The target is a cysteine methyltransferase from an Acidobacteriota bacterium: MDSAIIRNEIYRIVRKIPRGSVLSYGDIGRIVGTGPRQVAAAMRACPAGLPWHRVVGAGGTIRTPGEYAWIQRERLIAEGIRFRGRGFSYDLYRWKTGKYPH

The starting binder is a nanobody: QVQLVESGGGSVQAGGSLRLSCAASGSISKDYIMGWFRQAPGKEREGVAALVVANGSTYYANSVKGRFTVSLDNAKNTVYLQMNSLKPEDTALYYCAALLNNPYVKKPGQKLIYWGQGTQVTVSA

Predicted structure:
């Protein structure tokens, strides 16, 4: 499958994640028809301004390293996500899009 | 490619105020989050405040909320940290940082994070 087409679809989905909602790498993959590793690879080339902080690890985990983990957590808290320890309830904040892979 | 120079540190008594400045080389791109981090002796470096350049959103560690304010003066390419009601536990080396607003994107010759040299803040009881 053409990686540029998949990347553009991933960015389109991520751009639409509303404030206070999240999607996991795995759920984005299911929407666009790819796996979580390919989603992670696409995020490495994502455009400026994309709400990357709303893309999280399975089960509501922060996967970004170091200083970025603190920033991601604070941005999600400011959007109304309640953390319990280092994570949060993914199902409570998962974006219920209704949209499916092309 | 981005150079950051902090200033404004010093010694104050508890309850006092300081304003830290972070002068950036060139224009501060909307691609960055500008952050303040601090490290006290024997402790890990921790986030203090952050400002997303693209939309002006600000974020604060719980321990400094209501006391510290981060701001950006685009005309001067300078980020500020206004620190009010200072406490002895605010004593630390304070670092300005410019972080790409996507931890995954890295262009050739670009670092994810550019750090300043740090400026010392000491708050005596």
């Amino acid at each position: 499958m053409d990686s540029a087409i998949i990347r553009n679809e991933i960015y389109r989905i991520v751009r639409k994640i509303p404030r206070g909602s999240v999607l996991s790498y795995g759920d984005i993959g299911r929407i666009v028809g790819t796996g979580p590793r390919q989603v992670a690879a696409a995020m490495r080339a994502c455009p400026a301004g994309l709400p990357w902080h709303r893309v999280v690890g399975a089960g509501g985990t922060i996967r970004t390293p170091g200083e970025y983990a603190w920033i991601q957590r604070e941005r999600l808290i400011a959007e109304g996500i309640r953390f319990r320890g280092r994570g949060f309830s993914y199902d409570l904040y998962r974006w219920k899009t209704g949209k499916y892979p092309h | 490619q981005v150079q950051l120079v902090e200033s404004g540190g010093g010694s104050v008594q508890a309850g006092g105020s300081l304003r830290l400045s972070c002068a950036a080389s060139g224009s501060i791109s909307k691609d960055y989050i500008m952050g303040w981090f601090r490290q006290a002796p024997g402790k890990e470096r921790e986030g203090v405040a952050a400002l997303v350049v693209a939309n002006g959103s600000t974020y604060y560690a719980n321990s400094v909320k209501g006391r510290f304010t981060v701001s950006l003066d685009n005309a001067k390419n300078t980020v500020y940290l206004q620190m009010n009601s200072l406490k002895p536990e605010d004593t630390a080396l304070y670092y300005c940082a410019a972080l790409l607003n996507n931890p995954y994107v890295k262009k050739p010759g670009q670092k994810l994070i550019y750090w300043g040299q740090g400026t010392q803040v000491t708050v005596s009881a």

Residues are numbered sequentially along each chain, not by an antibody scheme. All structures here are modelled, and every verdict on binding is a prediction drawn from them, not a measurement.

The site centres on a target helix carrying Glu67, Tyr68, Trp70, Ile71 and Arg75. The nanobody meets it with all three CDR loops and several framework residues, while CDR3 also reaches target Trp52 and the stretch from Met43 to Cys46. Mutations are always in the nanobody, and each mutant is compared with the parent, the best design so far.

Q: What happens with tyrosine in place of Asp31 and methionine in place of Ile113?

A: Predicted binding is sharply reduced. In the parent, Asp31 in CDR1 grazes target Ala48, and Ile113 in CDR3 rests against target Glu67 and Tyr68. The mutant cannot be placed reliably on the target, so contacts cannot tell us which mutation is responsible.

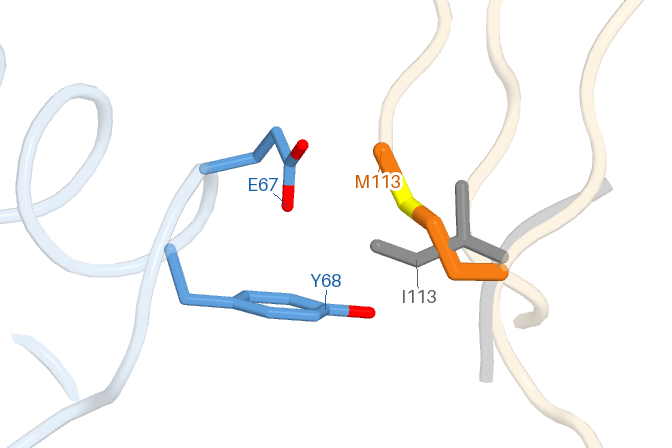
Methionine in place of Ile113, overlaid on the parent's pose near target Glu67 and Tyr68, with the old side chain gray, the new one orange and target residues blue. These views use one predicted model apiece and draw its polar contacts as dashes; a bond that most other predictions lack is treated as absent in the text.

Q: How does valine in place of Leu100 fare?

A: Predicted affinity rises, and this mutant becomes the parent. Both versions of this CDR3 residue hydrogen-bond to target Tyr68 through the backbone, so the contacts leave the gain unexplained.

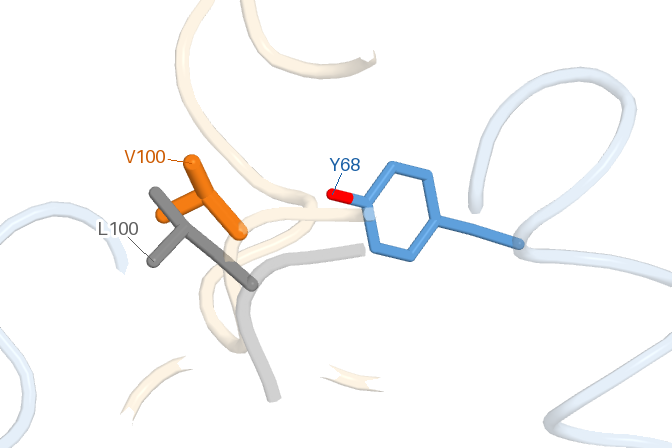
Valine in place of Leu100, beside target Tyr68.

Q: What about aspartate in place of Tyr59, with valine in place of Ile113?

A: The calculation strongly disfavors the pair. Tyr59 in CDR2 lies across target Glu74, Arg75 and Ala78, whereas aspartate offers only a salt bridge to Arg75. Val113 loses touch with target Tyr68, and other CDR3 contacts shift. A charge pair may be a poor substitute for a broad aromatic ring, though neither mutation is tested alone.

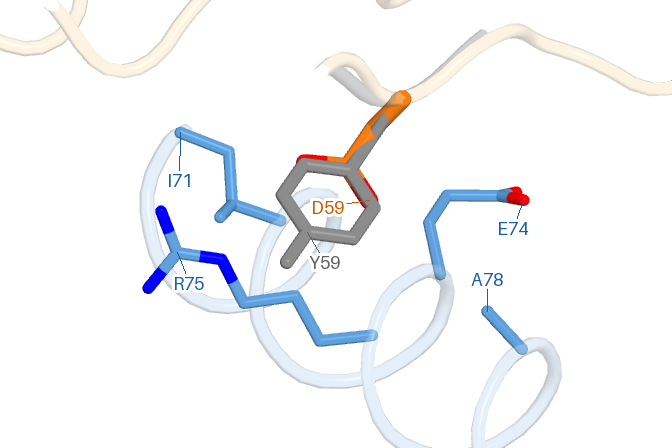
Aspartate in place of Tyr59, with target Ile71, Glu74, Arg75 and Ala78.

Q: What does threonine in place of Val105 do?

A: Predicted binding is essentially unchanged, and the parent stays. This CDR3 valine only brushes target Arg44, and the similarly shaped threonine brushes Arg44 and Cys46. With so little contact, the added hydroxyl probably has little to gain or lose.

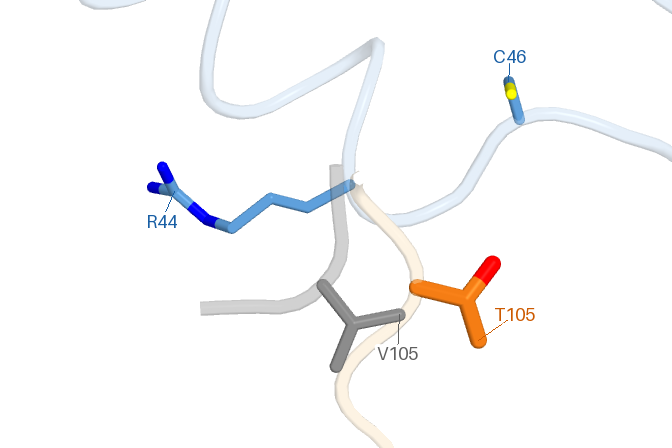
Threonine in place of Val105 near target Arg44 and Cys46, with the parent overlaid on the mutant's pose.

Q: And glutamine in place of Leu112, with leucine in place of Ile113?

A: These CDR3 mutations are predicted to be neutral together and are not kept. Gln112 preserves the backbone hydrogen bond to target Tyr68, which needs no particular side chain. Leu113 holds on to target Glu67 but leaves Tyr68, suggesting that this contact is dispensable.

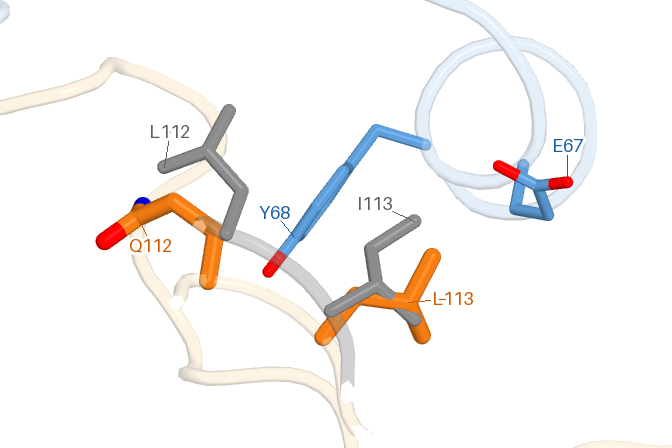
Glutamine in place of Leu112 and leucine in place of Ile113, with target Glu67 and Tyr68.

Q: What comes of threonine in place of Val100?

A: Predicted affinity holds about level, so valine remains. Threonine keeps the backbone hydrogen bond to target Tyr68 and adds another hydrogen bond to that residue. The new bond may merely repay the cost of taking a hydroxyl out of water.

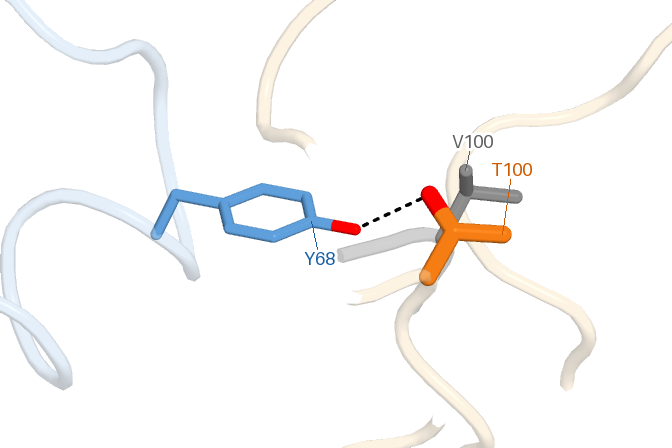
Threonine in place of Val100, beside target Tyr68.

Q: How about valine in place of Asp31?

A: Predicted affinity falls steeply. The light touch on target Ala48 disappears, while binder Tyr32 picks up contacts with target Trp52 and Arg75. So faint a lost contact hardly explains the drop. One possibility is that aspartate helps set the shape or position of CDR1.

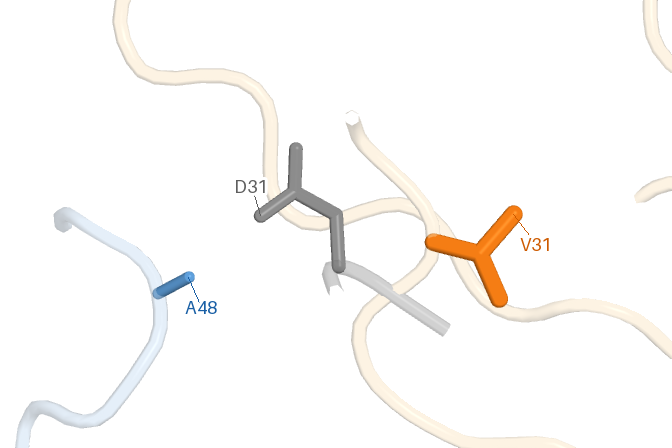
Valine in place of Asp31, with target Ala48.

Q: What is the effect of arginine in place of Ile33?

A: It is predicted to be highly deleterious. This CDR1 position still leans on target Ile71, but now brings a positive charge close to target Arg75. Binder Asn101 also loses its hydrogen bond to target Trp52 as CDR3 contacts rearrange. Repulsion between the arginines is a plausible cause.

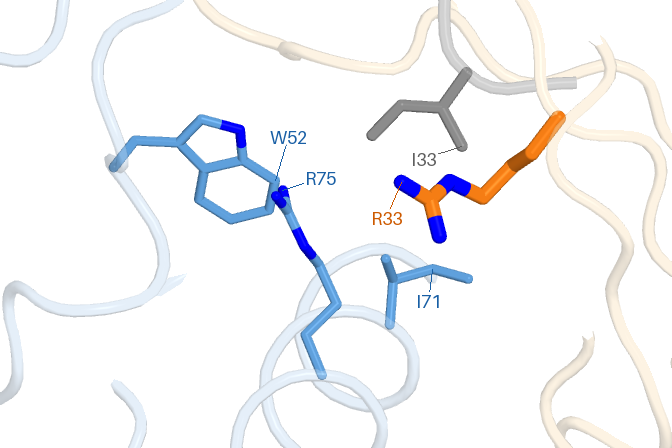
Arginine in place of Ile33, with target Trp52, Ile71 and Arg75.

Q: How does histidine in place of Tyr104 compare?

A: The calculation has no real preference, and tyrosine stays. Tyr104 in CDR3 hydrogen-bonds to target Tyr25 and lies against Met43, Arg44 and Thr64. The smaller histidine concentrates on target Arg44, touching it and bonding to its backbone, which may offset the losses.

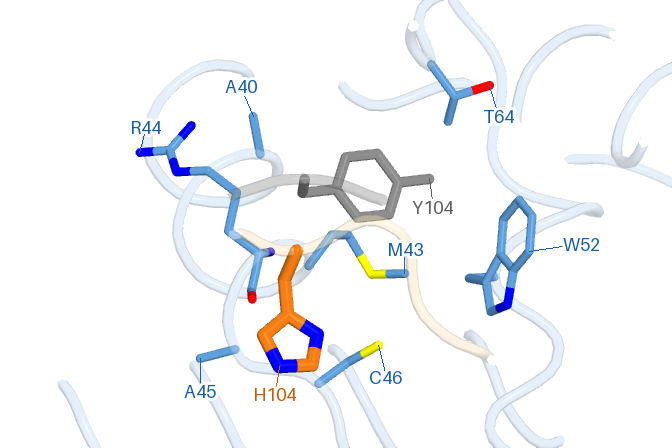
Histidine in place of Tyr104, with target residues including Met43, Arg44 and Thr64.

Q: What follows from aspartate in place of Asn101 and alanine in place of Asn102?

A: Predicted binding is improved, and both CDR3 mutations carry forward. Asp101 keeps the hydrogen bond to target Trp52, adds a backbone one, and forms a salt bridge with target Arg75. Position 102 only skims the target before and after. The likelier contributor is aspartate, which adds a complementary charge in nearly the same shape, but this pair alone cannot establish that.

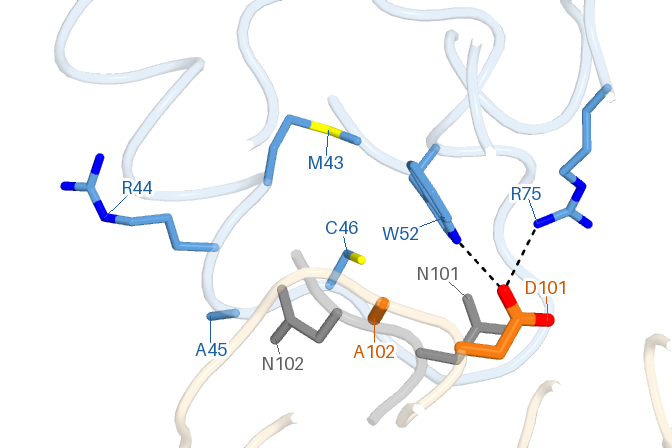
Aspartate in place of Asn101 and alanine in place of Asn102, with target residues including Cys46, Trp52 and Arg75.

Q: What about isoleucine in place of Pro103 and phenylalanine in place of Ile113?

A: Together they are predicted to diminish binding. Pro103 in CDR3 nestles among target Trp52, Thr64 and Tyr68, and isoleucine trades the Tyr68 contact for Met43. Phe113 keeps the same partners as before. Losing proline's rigid ring may loosen the loop, although the bulkier Phe113 could also be responsible.

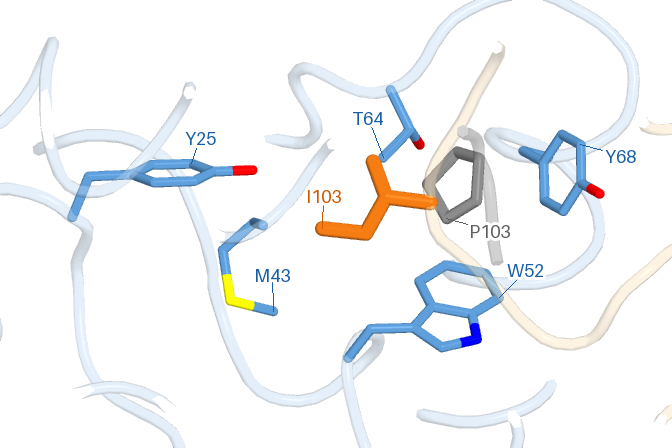
Isoleucine in place of Pro103, with target Tyr25, Met43, Trp52, Thr64 and Tyr68.

Q: How does the design respond to isoleucine in place of Ala50 and tyrosine in place of Ala102?

A: Predicted binding is reduced. Ile50 in CDR2 keeps alanine's contact with target Trp70 and reaches Ile71, but binder framework residue Phe37 loses its hold on Trp70. Tyr102 makes only glancing contacts despite its size. Crowding around target Trp70 is a possible explanation, though the two mutations are not separated.

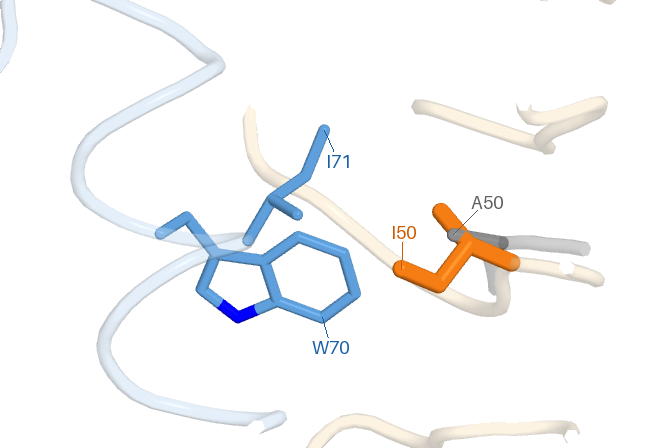
Isoleucine in place of Ala50, with target Trp70 and Ile71.

Q: What happens with leucine in place of Val100 and asparagine in place of Ala102?

A: Restoring these starting residues is predicted to be neutral, and the parent is retained. The backbone bond from position 100 to target Tyr68 persists, and position 102 still makes only faint contacts. This mutant differs from the starting design by Asp101 alone yet matches the parent, which points to that aspartate as a source of predicted gain.

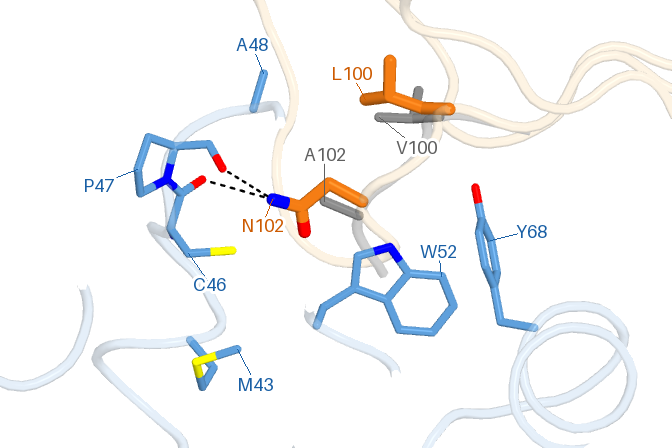
Leucine in place of Val100 and asparagine in place of Ala102, with target residues including Cys46, Trp52 and Tyr68.

Q: And threonine in place of Tyr59, with lysine in place of Leu99?

A: This mutant is heavily disfavored by the calculation, which finds no dependable bound arrangement. In the parent, Tyr59 covers target Glu74, Arg75 and Ala78, while Leu99 in CDR3 sits against target Tyr68 and Ile71. Shrinking the first or placing a charge at the second could each disrupt packing along the helix.

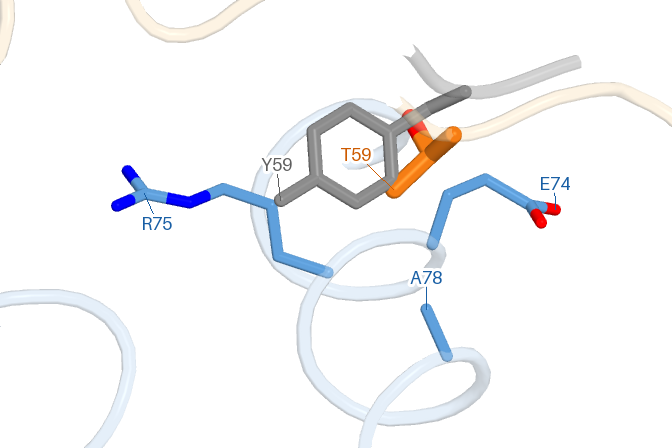
Threonine in place of Tyr59, with target Glu74, Arg75 and Ala78.

Q: What do serine in place of Asp31 and tryptophan in place of Asp101 do?

A: Predicted affinity falls a long way. Ser31 still grazes target Ala48. Trp101 presses against target Trp52, Thr64 and Tyr68 and makes a backbone bond to Tyr68, but gives up the Arg75 salt bridge and the hydrogen bonds to Trp52. Those polar losses probably matter, yet replacing Asp31 has been costly before, so either mutation may contribute.

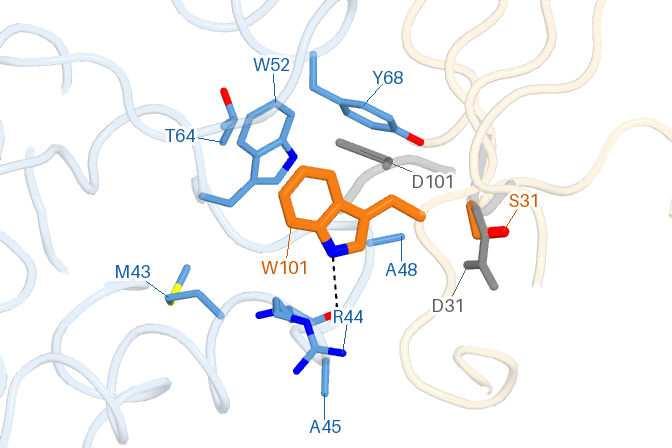
Serine in place of Asp31 and tryptophan in place of Asp101, with the parent overlaid on the mutant's pose and target residues including Ala48, Trp52, Thr64 and Tyr68.

Q: How do phenylalanine in place of Val100 and valine in place of Tyr104 fare?

A: The pair is predicted to boost binding and joins the parent. Phe100 keeps the backbone bond to target Tyr68 and reaches Ala48. Where Tyr104 in the parent rests only on target Arg44, valine fits against Arg44, Ala45 and Cys46. Binder Val105 gains packing and a backbone-to-backbone hydrogen bond with target Arg44, and binder Ala102 settles onto target Trp52. The loop seems to sit closer, though neither mutation can take sole credit.

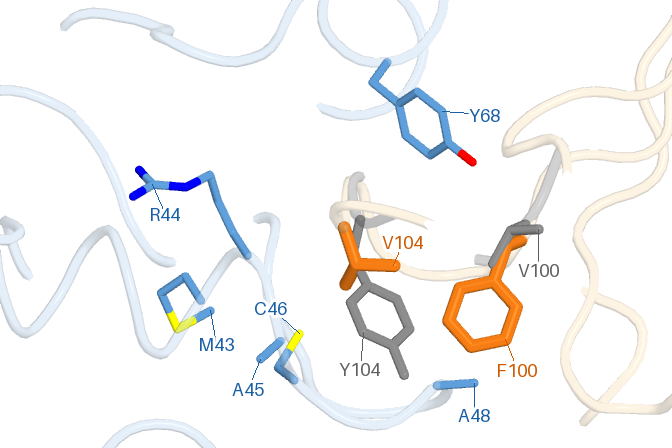
Phenylalanine in place of Val100 and valine in place of Tyr104, with target residues including Arg44, Ala45, Cys46, Ala48 and Tyr68.

Q: What does phenylalanine in place of Leu112 do?

A: Predicted binding is about unchanged, so leucine stays. Either side chain lies against target Tyr68, and the ring apparently adds little. Binder Ala102 meanwhile exchanges its contact with target Trp52 for Cys46 and a backbone bond to Tyr68.

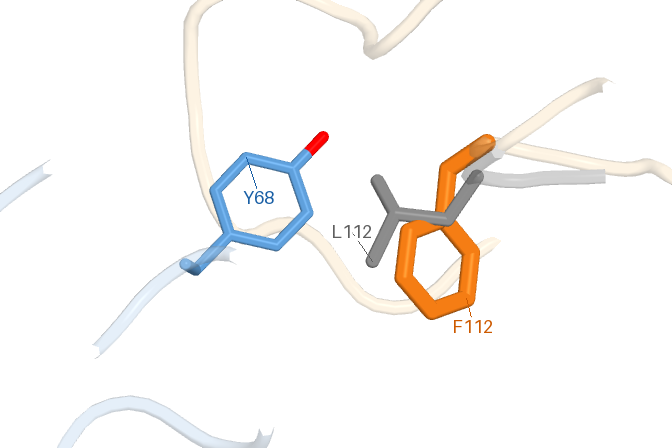
Phenylalanine in place of Leu112, beside target Tyr68.

The best design overall differs from the start by Phe100, Asp101, Ala102 and Val104, all in CDR3. Its predicted binding is greatly improved, and its interface is modelled with confidence.

Its sequence is: QVQLVESGGGSVQAGGSLRLSCAASGSISKDYIMGWFRQAPGKEREGVAALVVANGSTYYANSVKGRFTVSLDNAKNTVYLQMNSLKPEDTALYYCAALFDAPVVKKPGQKLIYWGQGTQVTVSA

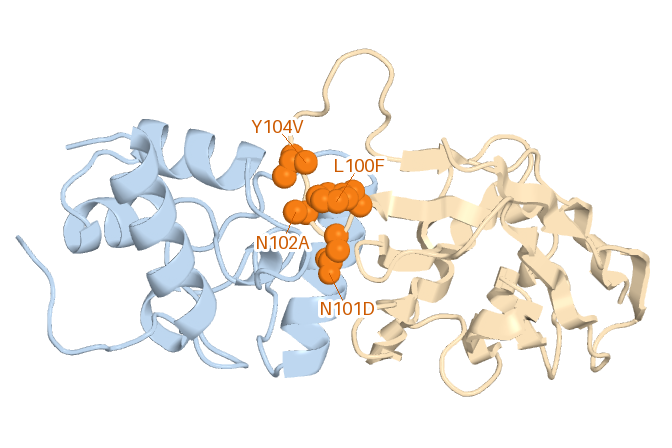
The final complex, with the target pale blue, the binder pale orange and side chains that differ from the start as orange spheres.

So what does this target want? The predictions favor a largely hydrophobic cover for its helix. Binder Ile33 and Leu99 meet target Ile71, binder Leu99, Leu112 and Ile113 surround target Tyr68, and binder Phe37 and a small Ala50 share target Trp70. At one end, the binder's aromatic Tyr59 spans target Glu74, Arg75 and Ala78. At the other, target Glu67 pairs with binder Arg45 and rests against binder Trp115.

In CDR3, the calculations favor aspartate at 101 to engage target Trp52 and Arg75, with proline retained at 103. They also favor phenylalanine at 100 combined with a compact valine at 104, against the target stretch from Arg44 to Ala48. Binder positions 105 and 112 tolerate the substitutions tried, and 102 appears to accept alanine or asparagine.

The clearest predicted liabilities are a positive charge at binder position 33, near target Arg75, and the loss of Asp31, however slight its contact looks. Evidence from paired mutations also argues, less directly, against shrinking binder Tyr59, putting a charge at 99, enlarging Ala50 or trading the polar bonds of Asp101 for bulk.